A tyrosine flanked by arginines in a surface loop marked the binding site on human tyrosine-protein phosphatase non-receptor type 20 (PTPN20). It offered an aromatic ring amid charged side chains, and the binder set against it was a nanobody. All structures and binding outcomes described here were computed, and none came from an assay.

Target sequence: IMQEFMALELKNLPGEFNSGNQPSNREKNRYRDILPYDSTRVPLGKSKDYINASYIRIVNCGEEYFYIATQGPLLSTIDDFWQMVLENNSNVIAMITREIEGGIIKCYHYWPISLKKPLELKHFRVFLENYQILQYFIIRMFQVVEKSTGTSHSVKQLQFTKWPDHGTPASADSFIKYIRYARKSHLTGPMVVHCSAGIGRTGVFLCVDVVFCAIVKNCSFNIMDIVAQMREQRSGMVQTKEQYHFCYDIVLEV

Starting nanobody: EVQLVESGGGVVQPGGSLRLSCAASGFTVLEYELYWYRQAAGIERELIASITSGGSTNYADSVKGRFTISRDNSENTMYLQMNSLRAEDTGLYYCVKGYRSYYDERYHLDHWGQGTLVTVSS

Computed backbone of the complex, before any changes:
Amino acid sequence: IMQEFMALELKNLPGEFNSGNQPSNREKNRYRDILPYDSTRVPLGKSKDYINASYIRIVNCGEEYFYIATQGPLLSTIDDFWQMVLENNSNVIAMITREIEGGIIKCYHYWPISLKKPLELKHFRVFLENYQILQYFIIRMFQVVEKSTGTSHSVKQLQFTKWPDHGTPASADSFIKYIRYARKSHLTGPMVVHCSAGIGRTGVFLCVDVVFCAIVKNCSFNIMDIVAQMREQRSGMVQTKEQYHFCYDIVLEV
Amino acid sequence: EVQLVESGGGVVQPGGSLRLSCAASGFTVLEYELYWYRQAAGIERELIASITSGGSTNYADSVKGRFTISRDNSENTMYLQMNSLRAEDTGLYYCVKGYRSYYDERYHLDHWGQGTLVTVSS
Repeated sequence: IMQEFMALELKNLPGEFNSGNQPSNREKNRYRDILPYDSTRVPLGKSKDYINASYIRIVNCGEEYFYIATQGPLLSTIDDFWQMVLENNSNVIAMITREIEGGIIKCYHYWPISLKKPLELKHFRVFLENYQILQYFIIRMFQVVEKSTGTSHSVKQLQFTKWPDHGTPASADSFIKYIRYARKSHLTGPMVVHCSAGIGRTGVFLCVDVVFCAIVKNCSFNIMDIVAQMREQRSGMVQTKEQYHFCYDIVLEV
Repeated sequence: EVQLVESGGGVVQPGGSLRLSCAASGFTVLEYELYWYRQAAGIERELIASITSGGSTNYADSVKGRFTISRDNSENTMYLQMNSLRAEDTGLYYCVKGYRSYYDERYHLDHWGQGTLVTVSS
């Protein structure tokens, strides 16, 4: 396991970060050094505007699993985030962070606070239709309406609230249930997955989701190969050796 | 483009008070760590106060209890309330924006204002 992680860390991947490094886009990044590759970044609209987000396609046993890995939205990028969700027809958002951890904002509160008042954005109106608070994650159902067309989409957000400030969860069971619920909830478009930077916890989620799907289909899988595929499409996916080890720990418990 | 414009400096007698303002554009003050630095003649720039994105504050020992950093997200402005001013507080006061690097876990200074002069003299 450790040798596999070291091999992934030493691999030089060719890729450019020109769009995220443009002066006009620098303040759209939560972290200056976490950027999407130009080749896999998610474009916004016809002008292909910038958001810190990457398409991730993982192939295993001839099956393709499609995701968007992205940072936790900033106040200034909330409209861009909902535009991305709507344009890609995504119906599931997996949020693997609390809004504030250790006194630092990890992700802005990009959704409406109450059932009575929608979130009014520049181009969208987001309604919270219902929510359910569970022991380890929160389920929120949204209706997202584009103001100019009246087009609407249903979106389910699943916020995992039990990831510790440091390390990985002590119990894999709650995270396993979370991932399975997210997969069961998926209907359309790529699953949108984010934490704070969109590489660590997000990478673990994607890896484990693919493995669970492979197990259901009686297919083989290789965690190192899955992580290698992710890293080709968004730099640094599965950030730490502890997170990499946790991917194996979760799979062994199933 | 990122801009930081300080104001509120001036001449004040010892024991007096001033409130410095830093108007920000090109970014949202809530989402970044922000700083006040000062520079007295012949001395390197000194960090005197900081506020994190989550609102936690820190102060240099020389100003603790006398200075208060704050921000107003609706005005996109940071403030420094300076009370009980002393001659040694004389200097050019800079508003500074940081950015966060994920991998080295350090805050880095990004943009500096032009500074506003505070003179404490009898």

Residues are numbered sequentially along each chain, without an antibody numbering scheme. In the binder's third binding loop, CDR3, Arg100 lay against that tyrosine, target Tyr31, while Lys97 and Asp110 formed salt bridges with target Glu27 and Arg32, respectively. CDR1 reached target Leu75, and CDR2 met the target loop around Ile105. Each variant was built on the best design so far, called the baseline.

When L30S and H111Y were introduced, predicted binding held steady. In CDR1, Leu30 had rested against target Ile105 and Tyr108, whereas the smaller serine only grazed Ile105. In CDR3, Tyr111 brushed target Glu27, where histidine had made no lasting contact. The leucine's packing seemed dispensable, unless the tyrosine compensated, and neither change was kept.

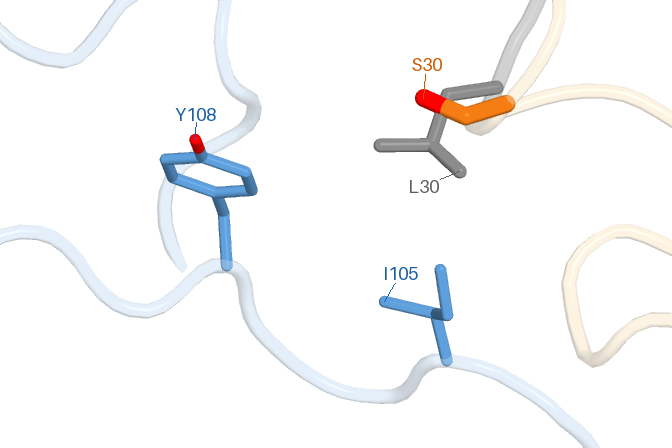
L30S is shown with the old side chain in gray, the new one in orange, and target Ile105 and Tyr108 in blue. Dashes in these pictures mark polar contacts in a single prediction; the discussion ignores those that don't recur across predictions.

Engineered into the baseline, Y102E loosened modelled binding. Tyr102 of CDR3 had nestled among target Tyr31, Ile34, Ala197, Ile199 and Gln239, hydrogen bonding to that glutamine and, through its backbone, to target Asp33. The glutamate variant could not be placed reliably and was dropped. A carboxylate was probably a poor substitute for a ring in such largely nonpolar surroundings.

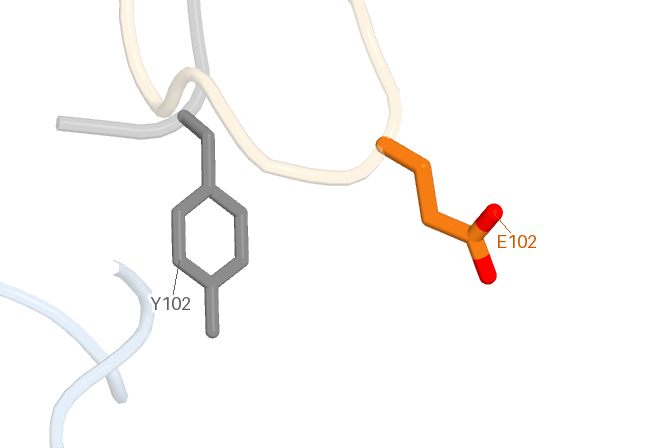
Y102E is shown with the old binder laid onto the new pose and no target residue near enough to draw.

Against the baseline, G98D likely tied on predicted binding. Gly98 of CDR3 had no stable contact with the target, and the aspartate's placement was uncertain, so the contacts did not explain the tie. Glycine stayed.

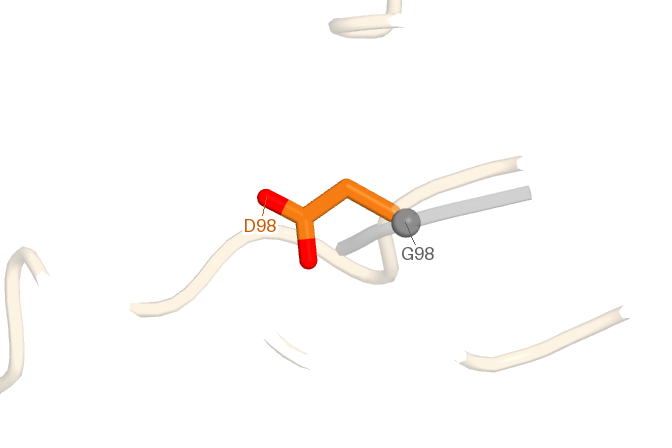
G98D is shown with no target residue close enough to draw.

The computed affinity of the variant with L30R and S53Y came out even with the baseline. Binder Arg30 gave up the leucine's packing and merely skimmed target Leu75 and Tyr108. In CDR2, Ser53 had hydrogen bonded to the backbone of target Ile105; tyrosine instead leaned on that residue and hydrogen bonded to target Arg30. A backbone hydrogen bond between binder Gly54 and target Gly103 disappeared. Gains and losses may have cancelled, and the baseline stood.

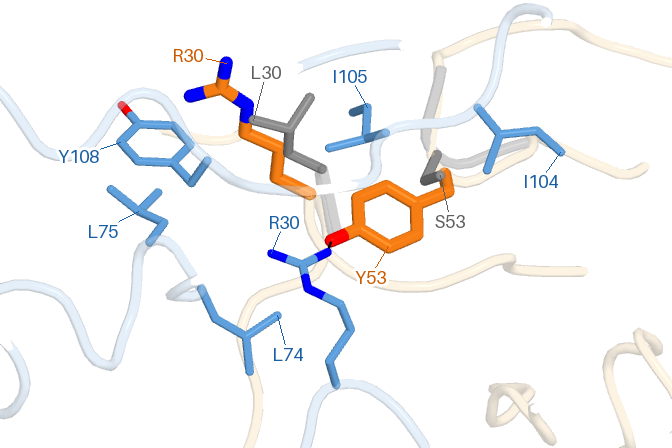
S53Y and L30R are shown with target Arg30, Leu74, Leu75, Ile104, Ile105 and Tyr108.

E105S made the nanobody bind slightly better in the prediction. Neither glutamate nor serine at this CDR3 position held a steady target contact, but binder Glu31 gained a hydrogen bond to the backbone of target Ser76. Any benefit was therefore probably indirect. This variant became the baseline.

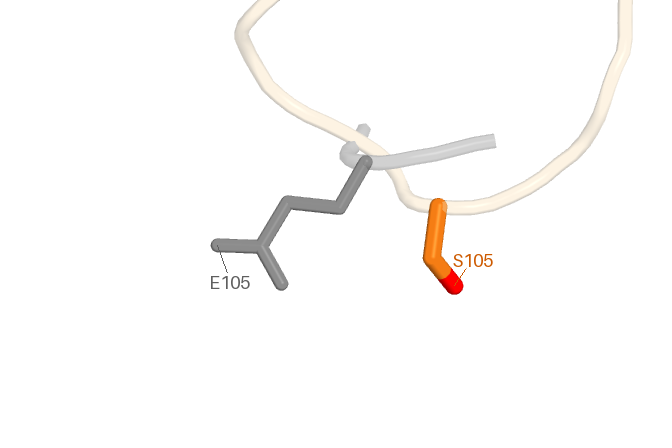
E105S is shown with no target residue within drawing range.

The combined effect of E31N, G54F and R100F on predicted binding was strongly negative. Glu31 of CDR1 had lain against target Leu74 and Leu75, hydrogen bonding to the latter and to target Ser76. Gly54 of CDR2 had skirted target Gly103 to Ile105, and Arg100 of CDR3 had covered target Tyr31 while pairing its backbone with that of target Arg32. No dependable pose emerged, and the variant was discarded. Lost hydrogen bonds or the bulk of the new rings could have been responsible, but no single change could be blamed.

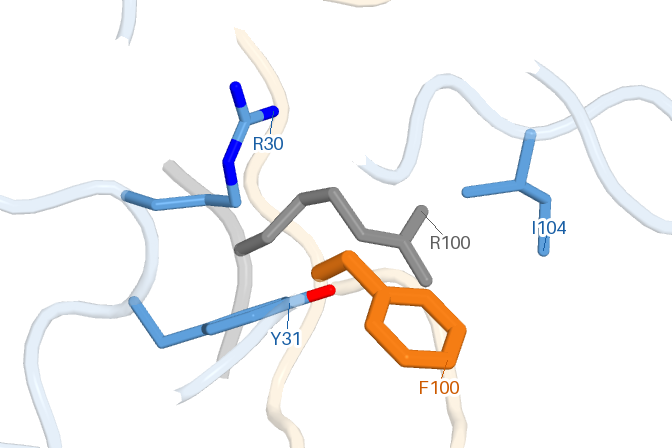
R100F is shown with target Arg30, Tyr31 and Ile104.

Introducing T28I, L30R and S105E gave slightly looser modelled binding. In CDR1, Ile28 settled against target Leu75 and Ser76, which threonine had only brushed, and Arg30 exchanged the leucine's now faint contacts for packing with target Tyr108. Binder position 105 still had no steady partner. The closer packing did not explain the decline, which may have come from undoing E105S. The baseline was retained.

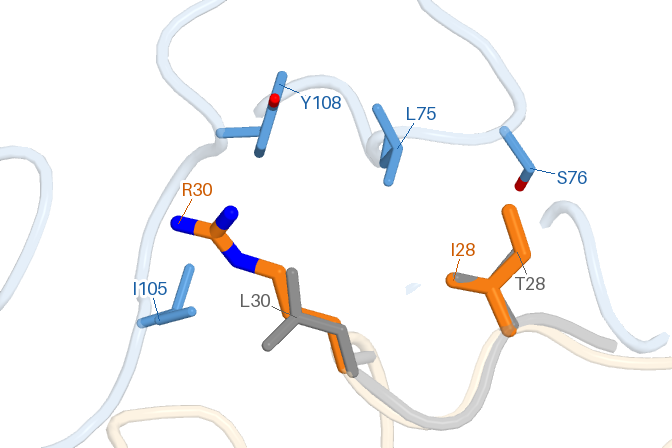
L30R and T28I are shown with target Leu75, Ser76, Ile105 and Tyr108.

Built into the baseline together, S53E, G54S, S105E and Y107W greatly tightened predicted binding. In CDR2, Glu53 and Ser54 both pressed against target Ile105, which their smaller predecessors had scarcely reached. CDR3 positions 105 and 107 had no stable target contact before or after. Elsewhere, binder Lys97 gained packing with target Glu27 as binder Tyr32 lost its hydrogen bond to it. Binder Arg100 gained a hydrogen bond to the backbone of target Ile105, though it also neared the like charge of target Lys106. A snugger fit around that isoleucine was a plausible cause, but no change was isolated, and all four were carried forward.

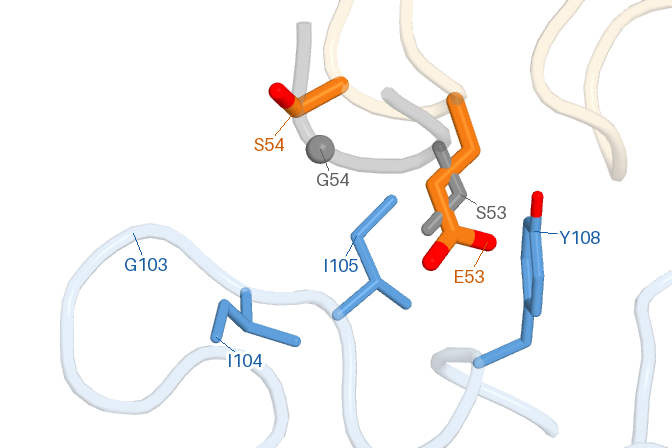
G54S and S53E are shown with target Gly103, Ile104, Ile105 and Tyr108.

Against this baseline, V29I, E53D and S101T likely won on computed binding. Position 29 of CDR1 remained without steady contact, and the shorter Asp53 of CDR2 preserved the packing with target Ile105. In CDR3, Thr101 traded the serine's hydrogen bond to target Asp33 for packing against it, and Tyr103 gained contact with target Ile199. The branched threonine may have adjusted the loop favorably, although its share was uncertain. The variant became the baseline.

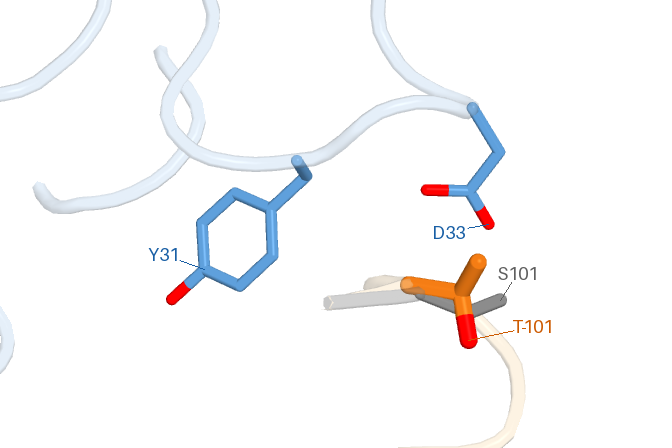
S101T is shown with target Tyr31 and Asp33.

The predicted affinity of the variant with I29V, N58Y and T101S came out behind. Position 29 of CDR1 and position 58 of CDR2 lacked lasting target contacts in either form. Binder Ser101 recovered its hydrogen bond to target Asp33, and binder Tyr103 gained packing with that aspartate but left target Ile199. Binder Ser54 added a hydrogen bond to the backbone of target Gly103. The nonpolar contact was perhaps worth more than these bonds, which must compete with water. None of the changes was kept.

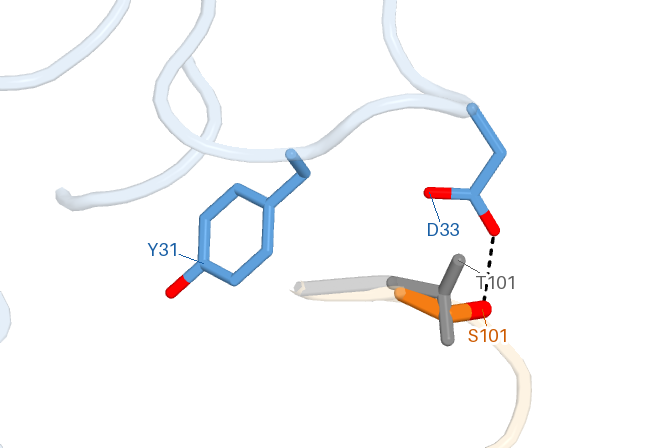
T101S is shown with target Tyr31 and Asp33.

I29V, T52R and T101S made the nanobody bind slightly worse in the model. Arg52 of CDR2, like the threonine before it, found no steady partner, nor did binder position 29. Binder Ser101 again hydrogen bonded to target Asp33, and binder Tyr103 again lost target Ile199. The repetition suggested that the binder's Ile29, Thr101 or both were useful, and the baseline held.

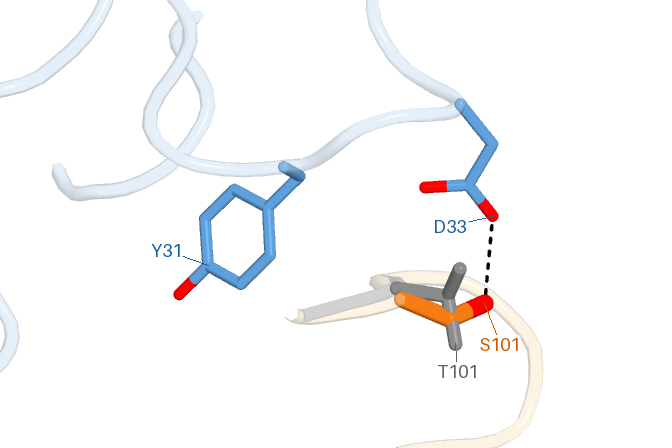
T101S in this variant is shown beside target Tyr31 and Asp33.

The effect of T28I, E33H and H111V on expected binding was slightly positive. Binder Ile28 again turned a glancing contact into packing with target Leu75 and Ser76, as suits a hydrophobic side chain facing a leucine. Position 33 of CDR1 and position 111 of CDR3 had no stable target contacts before or after, though indirect contributions remained possible. All three changes entered the baseline.

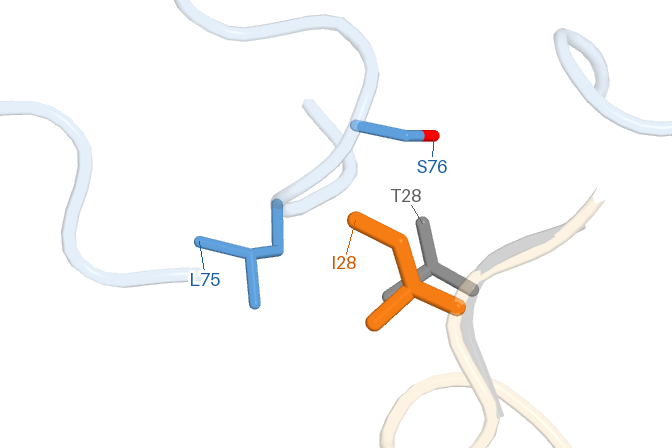
T28I is shown with target Leu75 and Ser76.

When Y102T was introduced, predicted binding became far looser. The CDR3 tyrosine had still occupied the hollow lined by target Tyr31, Ile34, Ala197, Ile199 and Gln239, whereas the threonine variant had no trustworthy placement and was set aside. Threonine retained a hydroxyl but was probably too short to fill the space or reach the glutamine. Together with Y102E, this pointed to a need for the large ring.

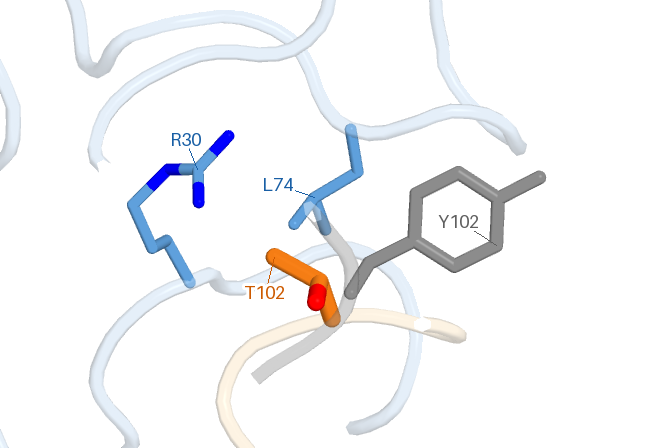
Y102T is shown with target Arg30 and Leu74, the old binder laid onto the new pose.

Engineered into the baseline, E31Y greatly loosened computed binding. Glu31 of CDR1 had fitted against target Leu74, Leu75 and Ser76, hydrogen bonding to the backbone of the latter two and to the serine's side chain. Tyrosine lay instead against target Ile105 and Tyr108. Binder Leu30 replaced Ile28 against target Leu75, binder Tyr32 exchanged packing for a hydrogen bond at target Glu27, and binder Ser54 lost its packing with target Ile105. A bulky ring apparently could not replace a carboxylate as that loop's hydrogen bond partner, and the change was rejected.

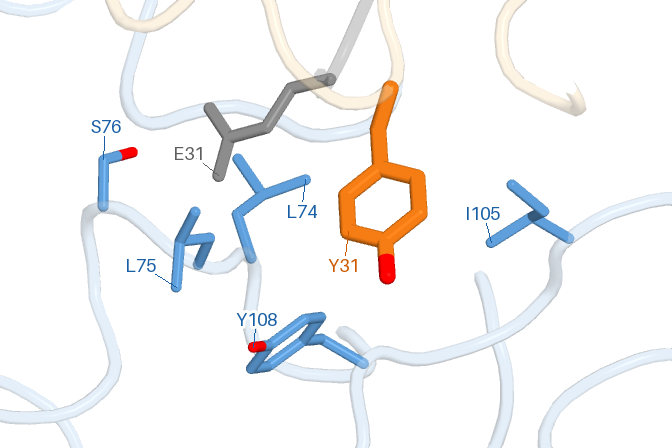
E31Y is shown with target Leu74, Leu75, Ser76, Ile105 and Tyr108.

The best design overall carried T28I, V29I, E33H, S53D, G54S, S101T, Y107W and H111V. It was predicted to bind far better than the start, with a confidently modelled interface.

Final sequence: EVQLVESGGGVVQPGGSLRLSCAASGFIILEYHLYWYRQAAGIERELIASITDSGSTNYADSVKGRFTISRDNSENTMYLQMNSLRAEDTGLYYCVKGYRTYYDERWHLDVWGQGTLVTVSS

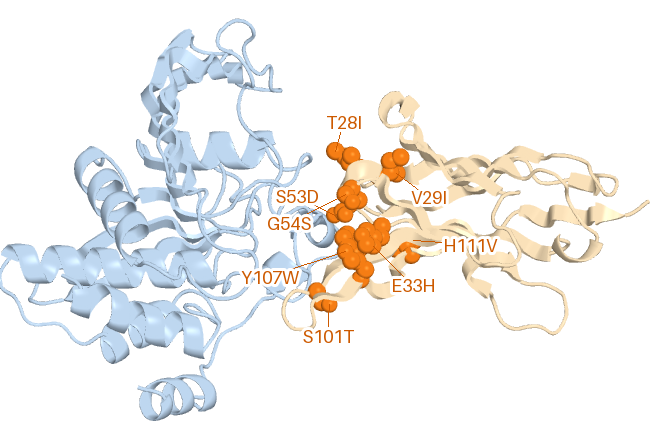
The whole final complex is shown with the target in pale blue, the binder in pale orange, and side chains that differ from the start as orange spheres.

The predictions favored a binder with tyrosine at position 102, filling the hollow beside target Tyr31, and glutamate at position 31, accepting hydrogen bonds from target Leu75 and Ser76. Around these, CDR3 kept Arg100 along target Tyr31 and Arg32, with its own Lys97 and Asp110 supplying salt bridges, although none of these was varied alone. On the evidence of combined changes, the models also favored hydrophobic Ile28 facing target Leu75, compact Asp53 and Ser54 against target Ile105, and the binder's Ile29 and Thr101 together, with its Tyr103 reaching target Ile199. They disfavored a small or acidic replacement for binder Tyr102 and a bulky aromatic one for binder Glu31, and they gave no reward to variants that gained hydrogen bonds while giving up nonpolar packing.